Mutating a minibinder against an Unpaired-like protein

The target was an Unpaired-like protein from Apocrita, or possibly one domain of it. The site considered here was mostly helical, with a few loop residues, and mixed aromatic and aliphatic side chains with charged ones.

Target sequence: MLIKKHYDWLPSSIPKELGETLNQEYLQTLDLDEELVKTYEFMQLYAMGLEQMVWDQEILGIKFATDFKECEFKLRSVLCEIQNAIMERGIMPRPNVNRDRMPPEYRADDLRRDTTCRITRDWVIFRDYMNGLEYVKEVFAYLRSRYIQSNQI

Starting binder, a 69-residue miniprotein: MMSIEAQVAKKFGKKPQIIDTEQLQLLIAQLKEYLKTHSDDDDDEKEEIKALIKKLEKIKEENEKELSR

All structures and mutation effects described here were computed rather than measured. Each variant was compared with the parent sequence, meaning the best design up to that point. Mutations always refer to the binder.

1. With F12W, the binder was predicted to bind about as tightly as before. The mutation enlarged an aromatic side chain in the first helix. Neither the starting design nor the variant could be placed reliably on the target, so contacts offered no explanation. The parent sequence was kept.

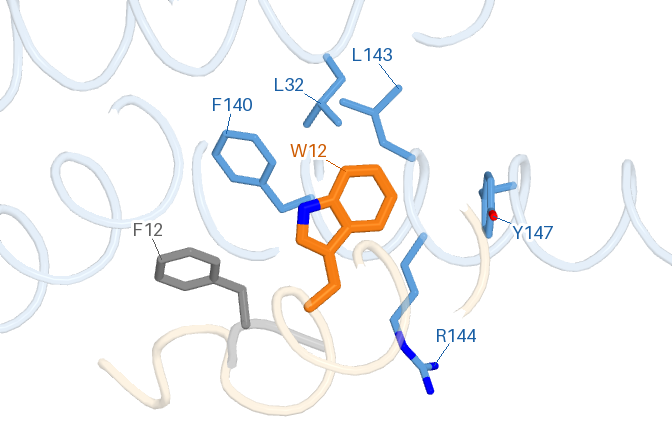
F12W near target F140, R144 and Y147, with the old binder overlaid on the new pose, the old side chain gray, the new one orange and target residues blue. The close-ups each come from a single predicted structure, whose polar contacts are dashed; some don't hold up in repeat predictions, and the text doesn't count them.

2. The mutation modeled next was L31R, and it appeared to impair binding. It put a long, positively charged side chain in place of a hydrophobic one in the first helix. The binding position remained uncertain, so the setback could not be traced to any contact. L31 stayed.

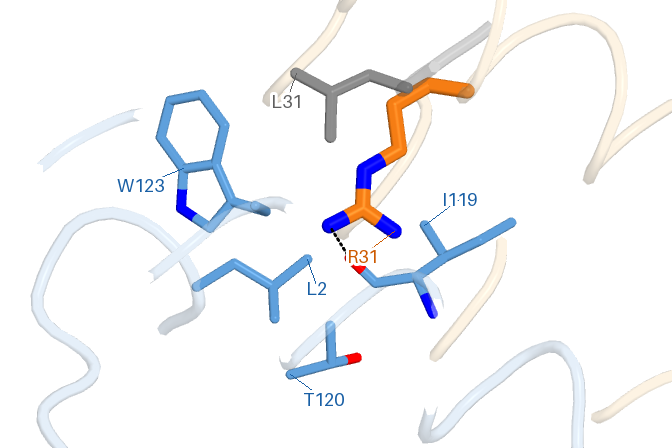
L31R with target L2, I119, T120 and W123.

3. Owing to L24Y, the predicted complex strengthened greatly, and the binder took up a well-defined position. The new tyrosine in the first helix lay against target M130 and hydrogen-bonded to target E134. Its ring and hydroxyl probably suited this pairing of a nonpolar and an acidic residue in a way leucine could not. The variant became the parent sequence.

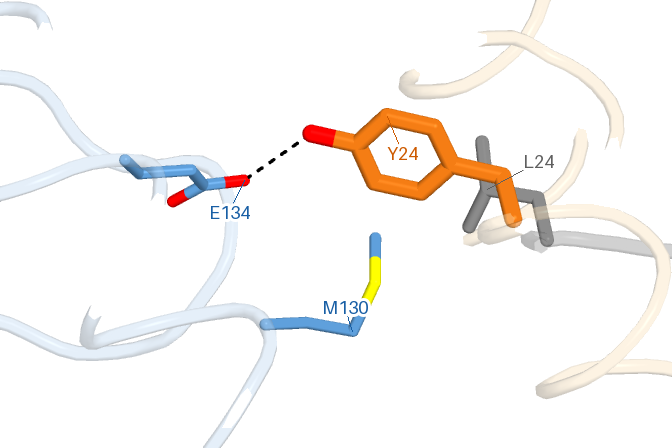
L24Y with target M130 and E134.

4. With the parent sequence as the baseline, Y24F lowered predicted affinity. Phenylalanine still rested on target M130 but lacked the hydroxyl that had bonded to E134. Although contacts also shifted elsewhere, removing just this group suggested that the ring alone did not account for tyrosine's benefit. Y24 was retained.

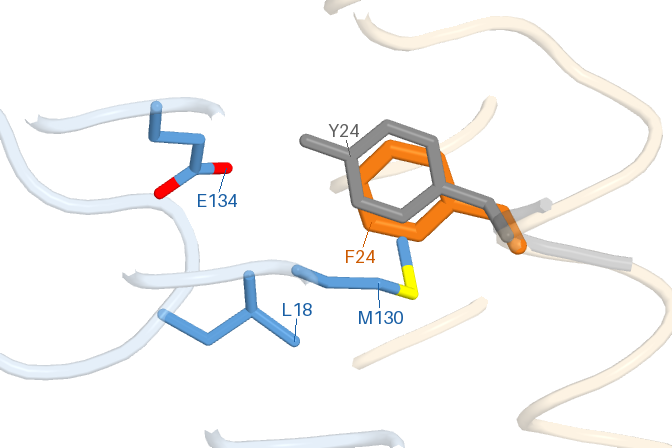
Y24F with target L18, M130 and E134.

5. Introduced together, F12Y/E33S were a setback for predicted binding. In the first helix, F12 had nestled against target E81, I82 and F140, whereas tyrosine only grazed E81. Farther along, serine lost E33's salt bridge to target K63 and most of its contact with I119. Either a hydroxyl on a largely nonpolar patch or the missing charge pair could have been responsible. Neither mutation was kept.

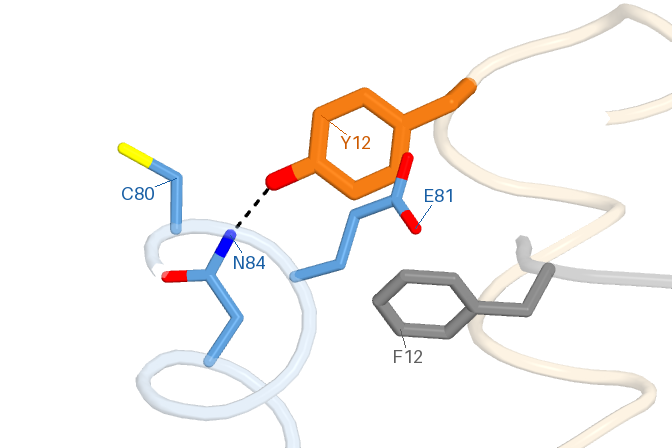
F12Y with target C80, E81 and N84, the old binder overlaid on the new pose.

6. When S3L was made, modeled recognition of the target continued essentially unaltered. S3, in the loop before the first helix, had only brushed target Y147, and leucine found no lasting partner. A hydrophobic side chain probably had little to offer at this fringe of the interface. The parent sequence stood.

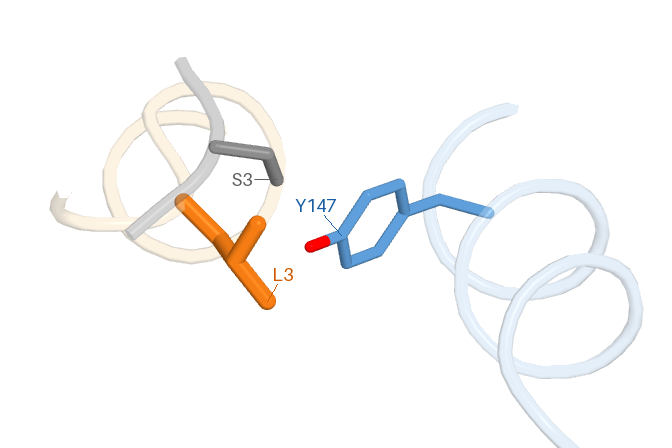
S3L near target Y147, the old binder overlaid on the new pose.

7. With I4V, the binder was expected to hold the target about as tightly. Isoleucine, early in the first helix, had leaned on target R89, and valine met both R89 and E88. The two branched side chains seemed interchangeable beside these charged residues, and I4 was left in place.

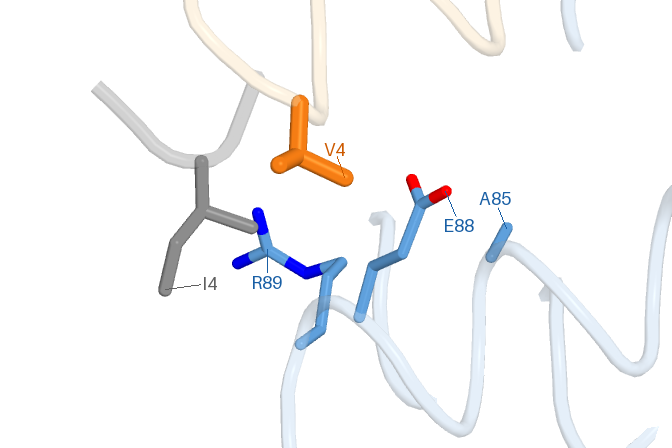
I4V with target A85, E88 and R89, the old binder overlaid on the new pose.

8. The next model carried G13L/K15F, which appeared to enhance binding. In the first helix, leucine packed against target R144, which glycine had scarcely reached. Phenylalanine gave up K15's salt bridge to target E81 but contacted V78, E81, I82, V136 and F140, while binder F12 lost its hold on E81 and I82. Covering nonpolar surface may have outweighed the lost charge pair, and leucine also favors a helix more than glycine does. Their separate effects were unknown, and both were carried forward.

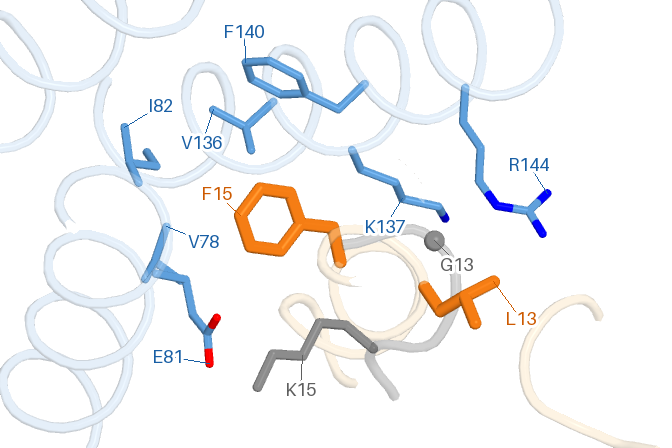
G13L/K15F with target V78, E81, I82, F140 and R144, the old binder overlaid on the new pose.

9. Following L26I, the predicted complex stayed about as strong. L26, in the first helix, had sat among target F64, D67, F68 and F126. Isoleucine kept these contacts except for F64, and binder Q23 slipped away from target C71. The aromatic cluster seemed to tolerate the change in branching here, but with no gain, L26 remained.

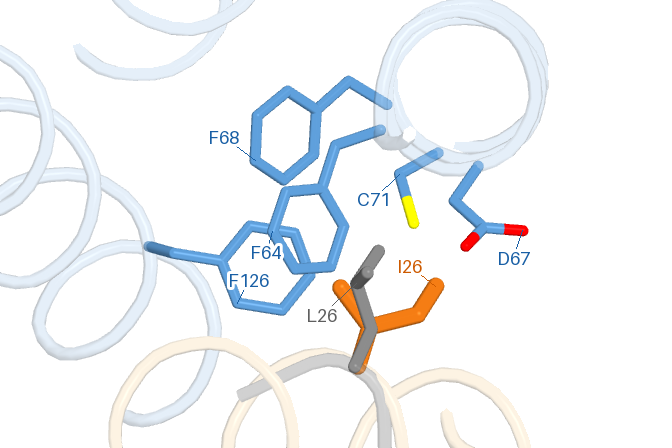
L26I with target F64, D67, F68, C71 and F126.

10. Relative to the parent sequence, I4W/E48L kept predicted affinity near baseline. Tryptophan lay on target R89, as isoleucine had. In the second helix, leucine reached target M1 and I3, where glutamate had barely met M1. Other contacts were lost, including that of binder L52 with I3, so gains and losses may have canceled. The pair was not adopted.

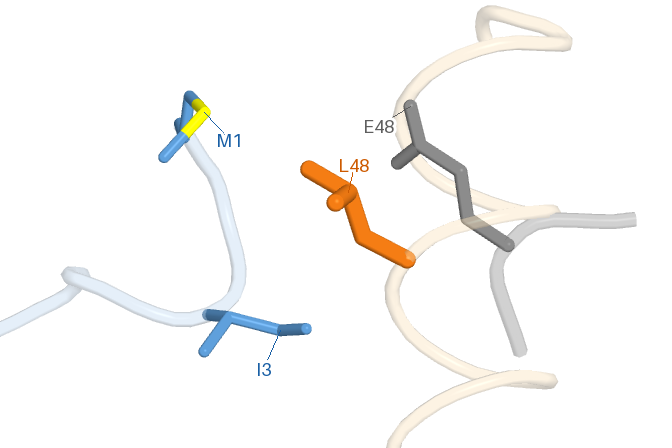
E48L with target M1 and I3.

11. Introduced into this binder, Q23M was a neutral change for predicted binding. Glutamine, in the first helix, had touched target C71 and M130 and hydrogen-bonded to Y129. Methionine instead lay among F126, Y129, M130 and L133. Wider nonpolar contact plausibly made up for the hydrogen bond without surpassing it, and Q23 was kept.

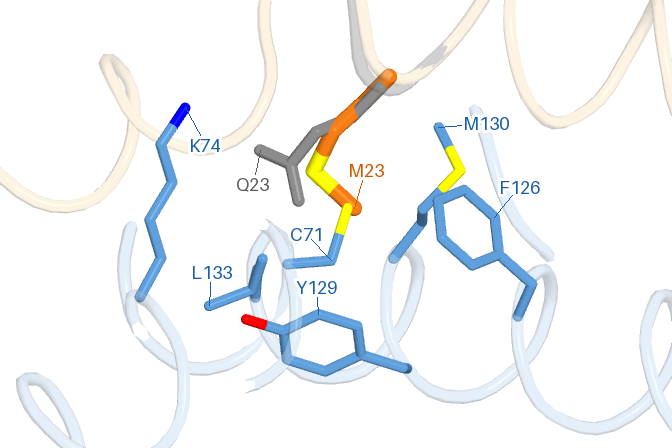
Q23M with target C71, F126, Y129, M130 and L133.

12. Once Q30L was made, computed recognition remained much the same. Q30, in the first helix, had contacted target F68, W123 and F126 and hydrogen-bonded to the W123 backbone. Leucine could not form that bond but added contacts with F64 and D122. This looked like another even exchange of polar for nonpolar contact, and the parent sequence was unchanged.

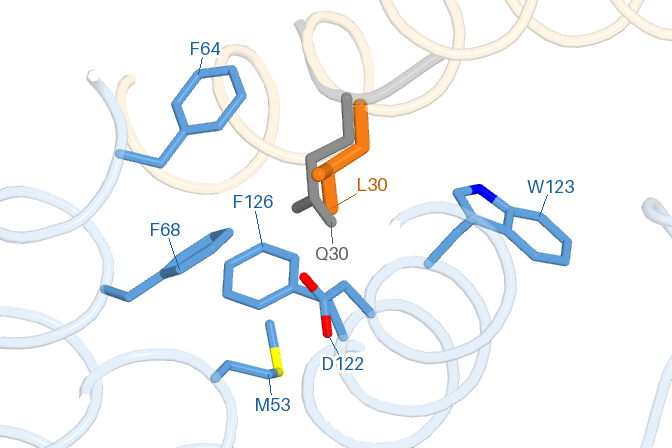
Q30L with target F64, F68, D122, W123 and F126.

13. With L52F, the binder was predicted to bind more tightly. Leucine, in the second helix, had rested on target I3 and W123, while phenylalanine met I3 and R127. A broad ring can lie favorably along an arginine side chain, which may have helped. Contacts also rearranged in the distant first helix, where binder V8 gained target A85 and E88, so the cause may not have been purely local. F52 joined the parent sequence.

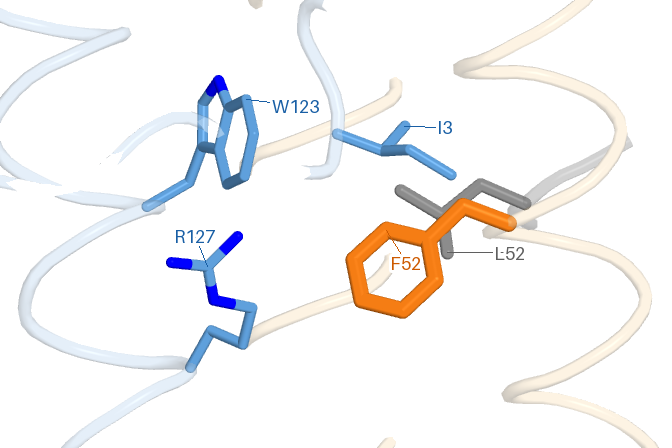
L52F with target I3, W123 and R127.

14. The mutation modeled here was L31D, and it appeared to weaken binding. Leucine had lain against target W123. Aspartate kept that contact and added a hydrogen bond, but binder L27 and Q30 both lost touch with W123. Since arginine had also fared worse at this position, albeit without a reliable pose, charge of either sign seemed unwelcome. L31 was retained.

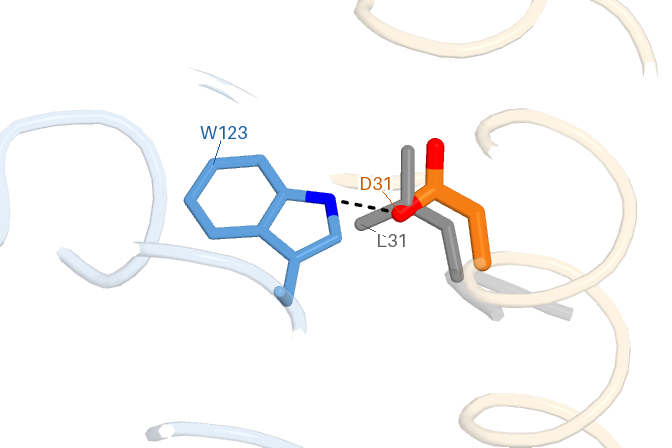
L31D with target W123.

15. Owing to D20I/T37S, the modeled complex strengthened. In the first helix, D20 had formed a salt bridge with target K74, whereas isoleucine settled against M130, L133 and E134. T37 had packed against target T115, and serine only skimmed T115, T116 and I119. The new hydrophobic contact was a plausible source of the gain, but neither mutation was tested alone. Both entered the parent sequence.

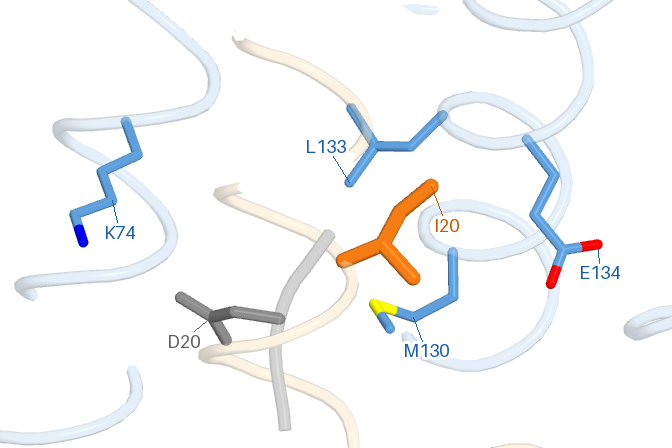
D20I with target K74, M130, L133 and E134.

16. Against this parent sequence, A29R/Y34V lowered predicted affinity. In the first helix, arginine preserved alanine's contact with target F64 and added a salt bridge to D67. Valine still reached target L2 and I119, but nearby binder H38 lost its contact and hydrogen bond with T116. Shrinking the tyrosine may have loosened this end of the helix, although the arginine could also have been at fault. Both were dropped.

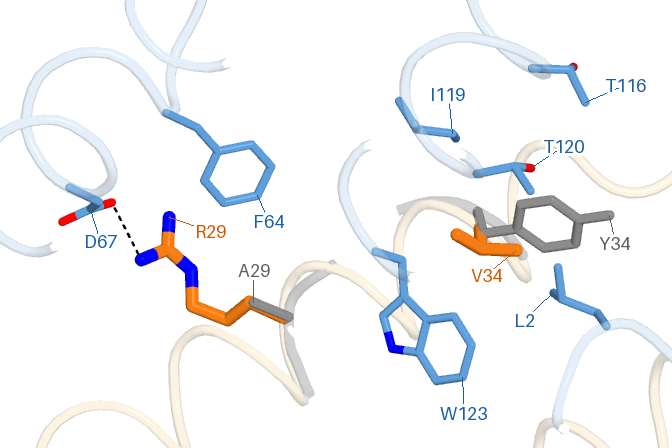
A29R/Y34V with target L2, F64, D67, T116 and I119.

17. Introduced into the first helix, V8M was a setback for predicted binding. Valine had sat against target L32 and R89. Methionine kept L32 but reached L143 and R144 in place of R89. Meanwhile, binder E5 lost its salt bridge to R89, and binder A9 lost target F140. The longer side chain probably disturbed its neighbors' fit, and V8 stayed.

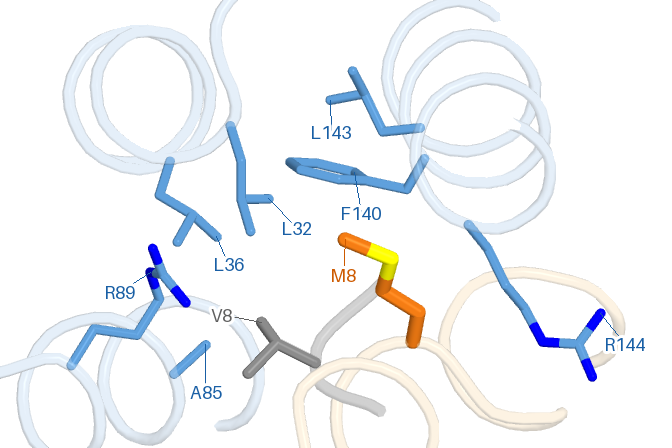
V8M with target L32, R89, F140, L143 and R144.

18. When F15Y was made, modeled recognition deteriorated. Phenylalanine had contacted target V78 and E81, while tyrosine shifted to S77 and V78, and binder F12 lost target A85. The added hydroxyl may have pushed the ring out of its preferred position. F15 was kept.

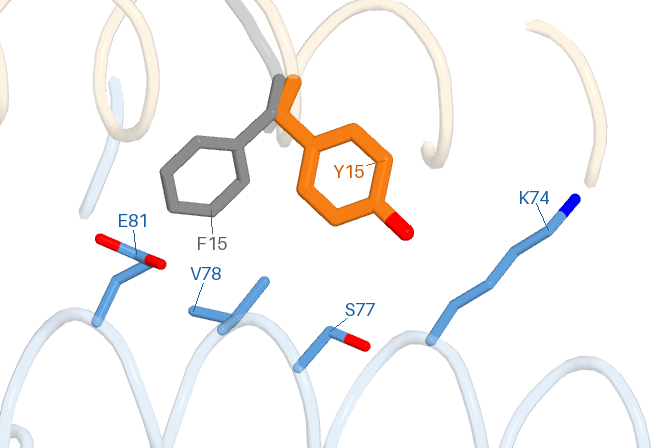
F15Y with target K74, S77, V78 and E81.

19. With S3L/L26I, the binder was predicted to bind less tightly. L3 hardly touched target Y147 and lost serine's faint contact with N151, while I26 again failed to reach target F64. Each mutation had been neutral alone in an earlier parent sequence, and the contacts did not settle whether the combination or the changed background made the difference. Neither was adopted.

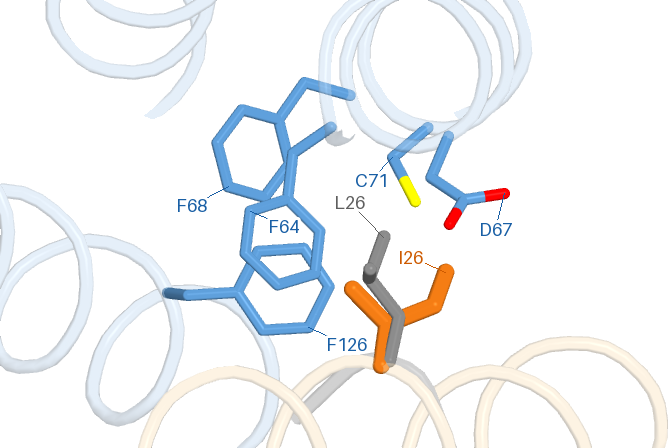
L26I with target F64, D67, F68, C71 and F126.

The best design overall was variant 15, which carried G13L/K15F/D20I/L24Y/T37S/L52F. Its predicted binding was far better than that of the starting design, and its interface was modeled with confidence.

Final binder: MMSIEAQVAKKFLKFPQIIITEQYQLLIAQLKEYLKSHSDDDDDEKEEIKAFIKKLEKIKEENEKELSR

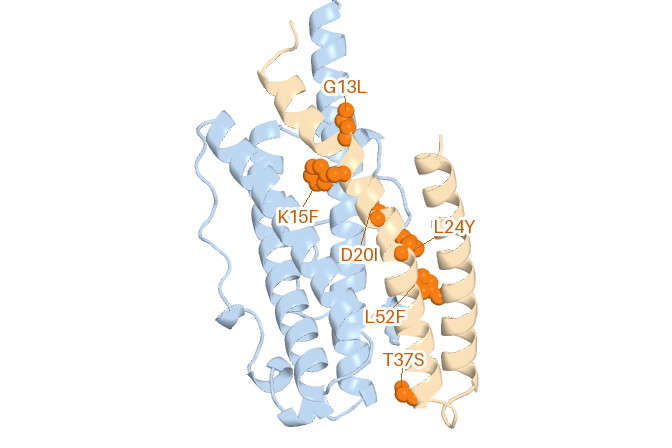
The whole final complex, with the target pale blue, the binder pale orange and side chains that differ from the start shown as orange spheres.

For this target, the predictions favored a long first helix with a largely hydrophobic face. Near its start, that meant a compact V8 against target L32 and R89, and F12 among target L36, I82, V136 and F140. L13 by target R144 and F15 by V78 were favored as a pair. In the middle, I20, introduced with S37, covered target M130 and L133. Tyrosine at position 24 gave the largest predicted gain and outperformed both leucine and phenylalanine, although its hydrogen bond to target E134 came and went and was absent from the final model.

Farther along, binder L26, L27, Q30 and L31 lined the target's aromatic cluster of F64, F68, W123 and F126, while the second helix favored phenylalanine at position 52, beside target I3 and W123. Binder positions 23 and 30 accepted either glutamine or a nonpolar residue of similar size. Modeled salt bridges flanked this face, joining binder E5, K11, E22, E33 and E66 to target R89, E88, K74, K63 and K137, respectively.

The predictions argued against charge at binder position 31, a long side chain at 8, adding a hydroxyl at 15 and removing it at 24. F12Y/E33S, A29R/Y34V and S3L/L26I were disfavored as pairs. An extra salt bridge, hydrogen bond or hydrophobic contact did not by itself raise predicted affinity, so each was best judged alongside what the neighboring residues lost.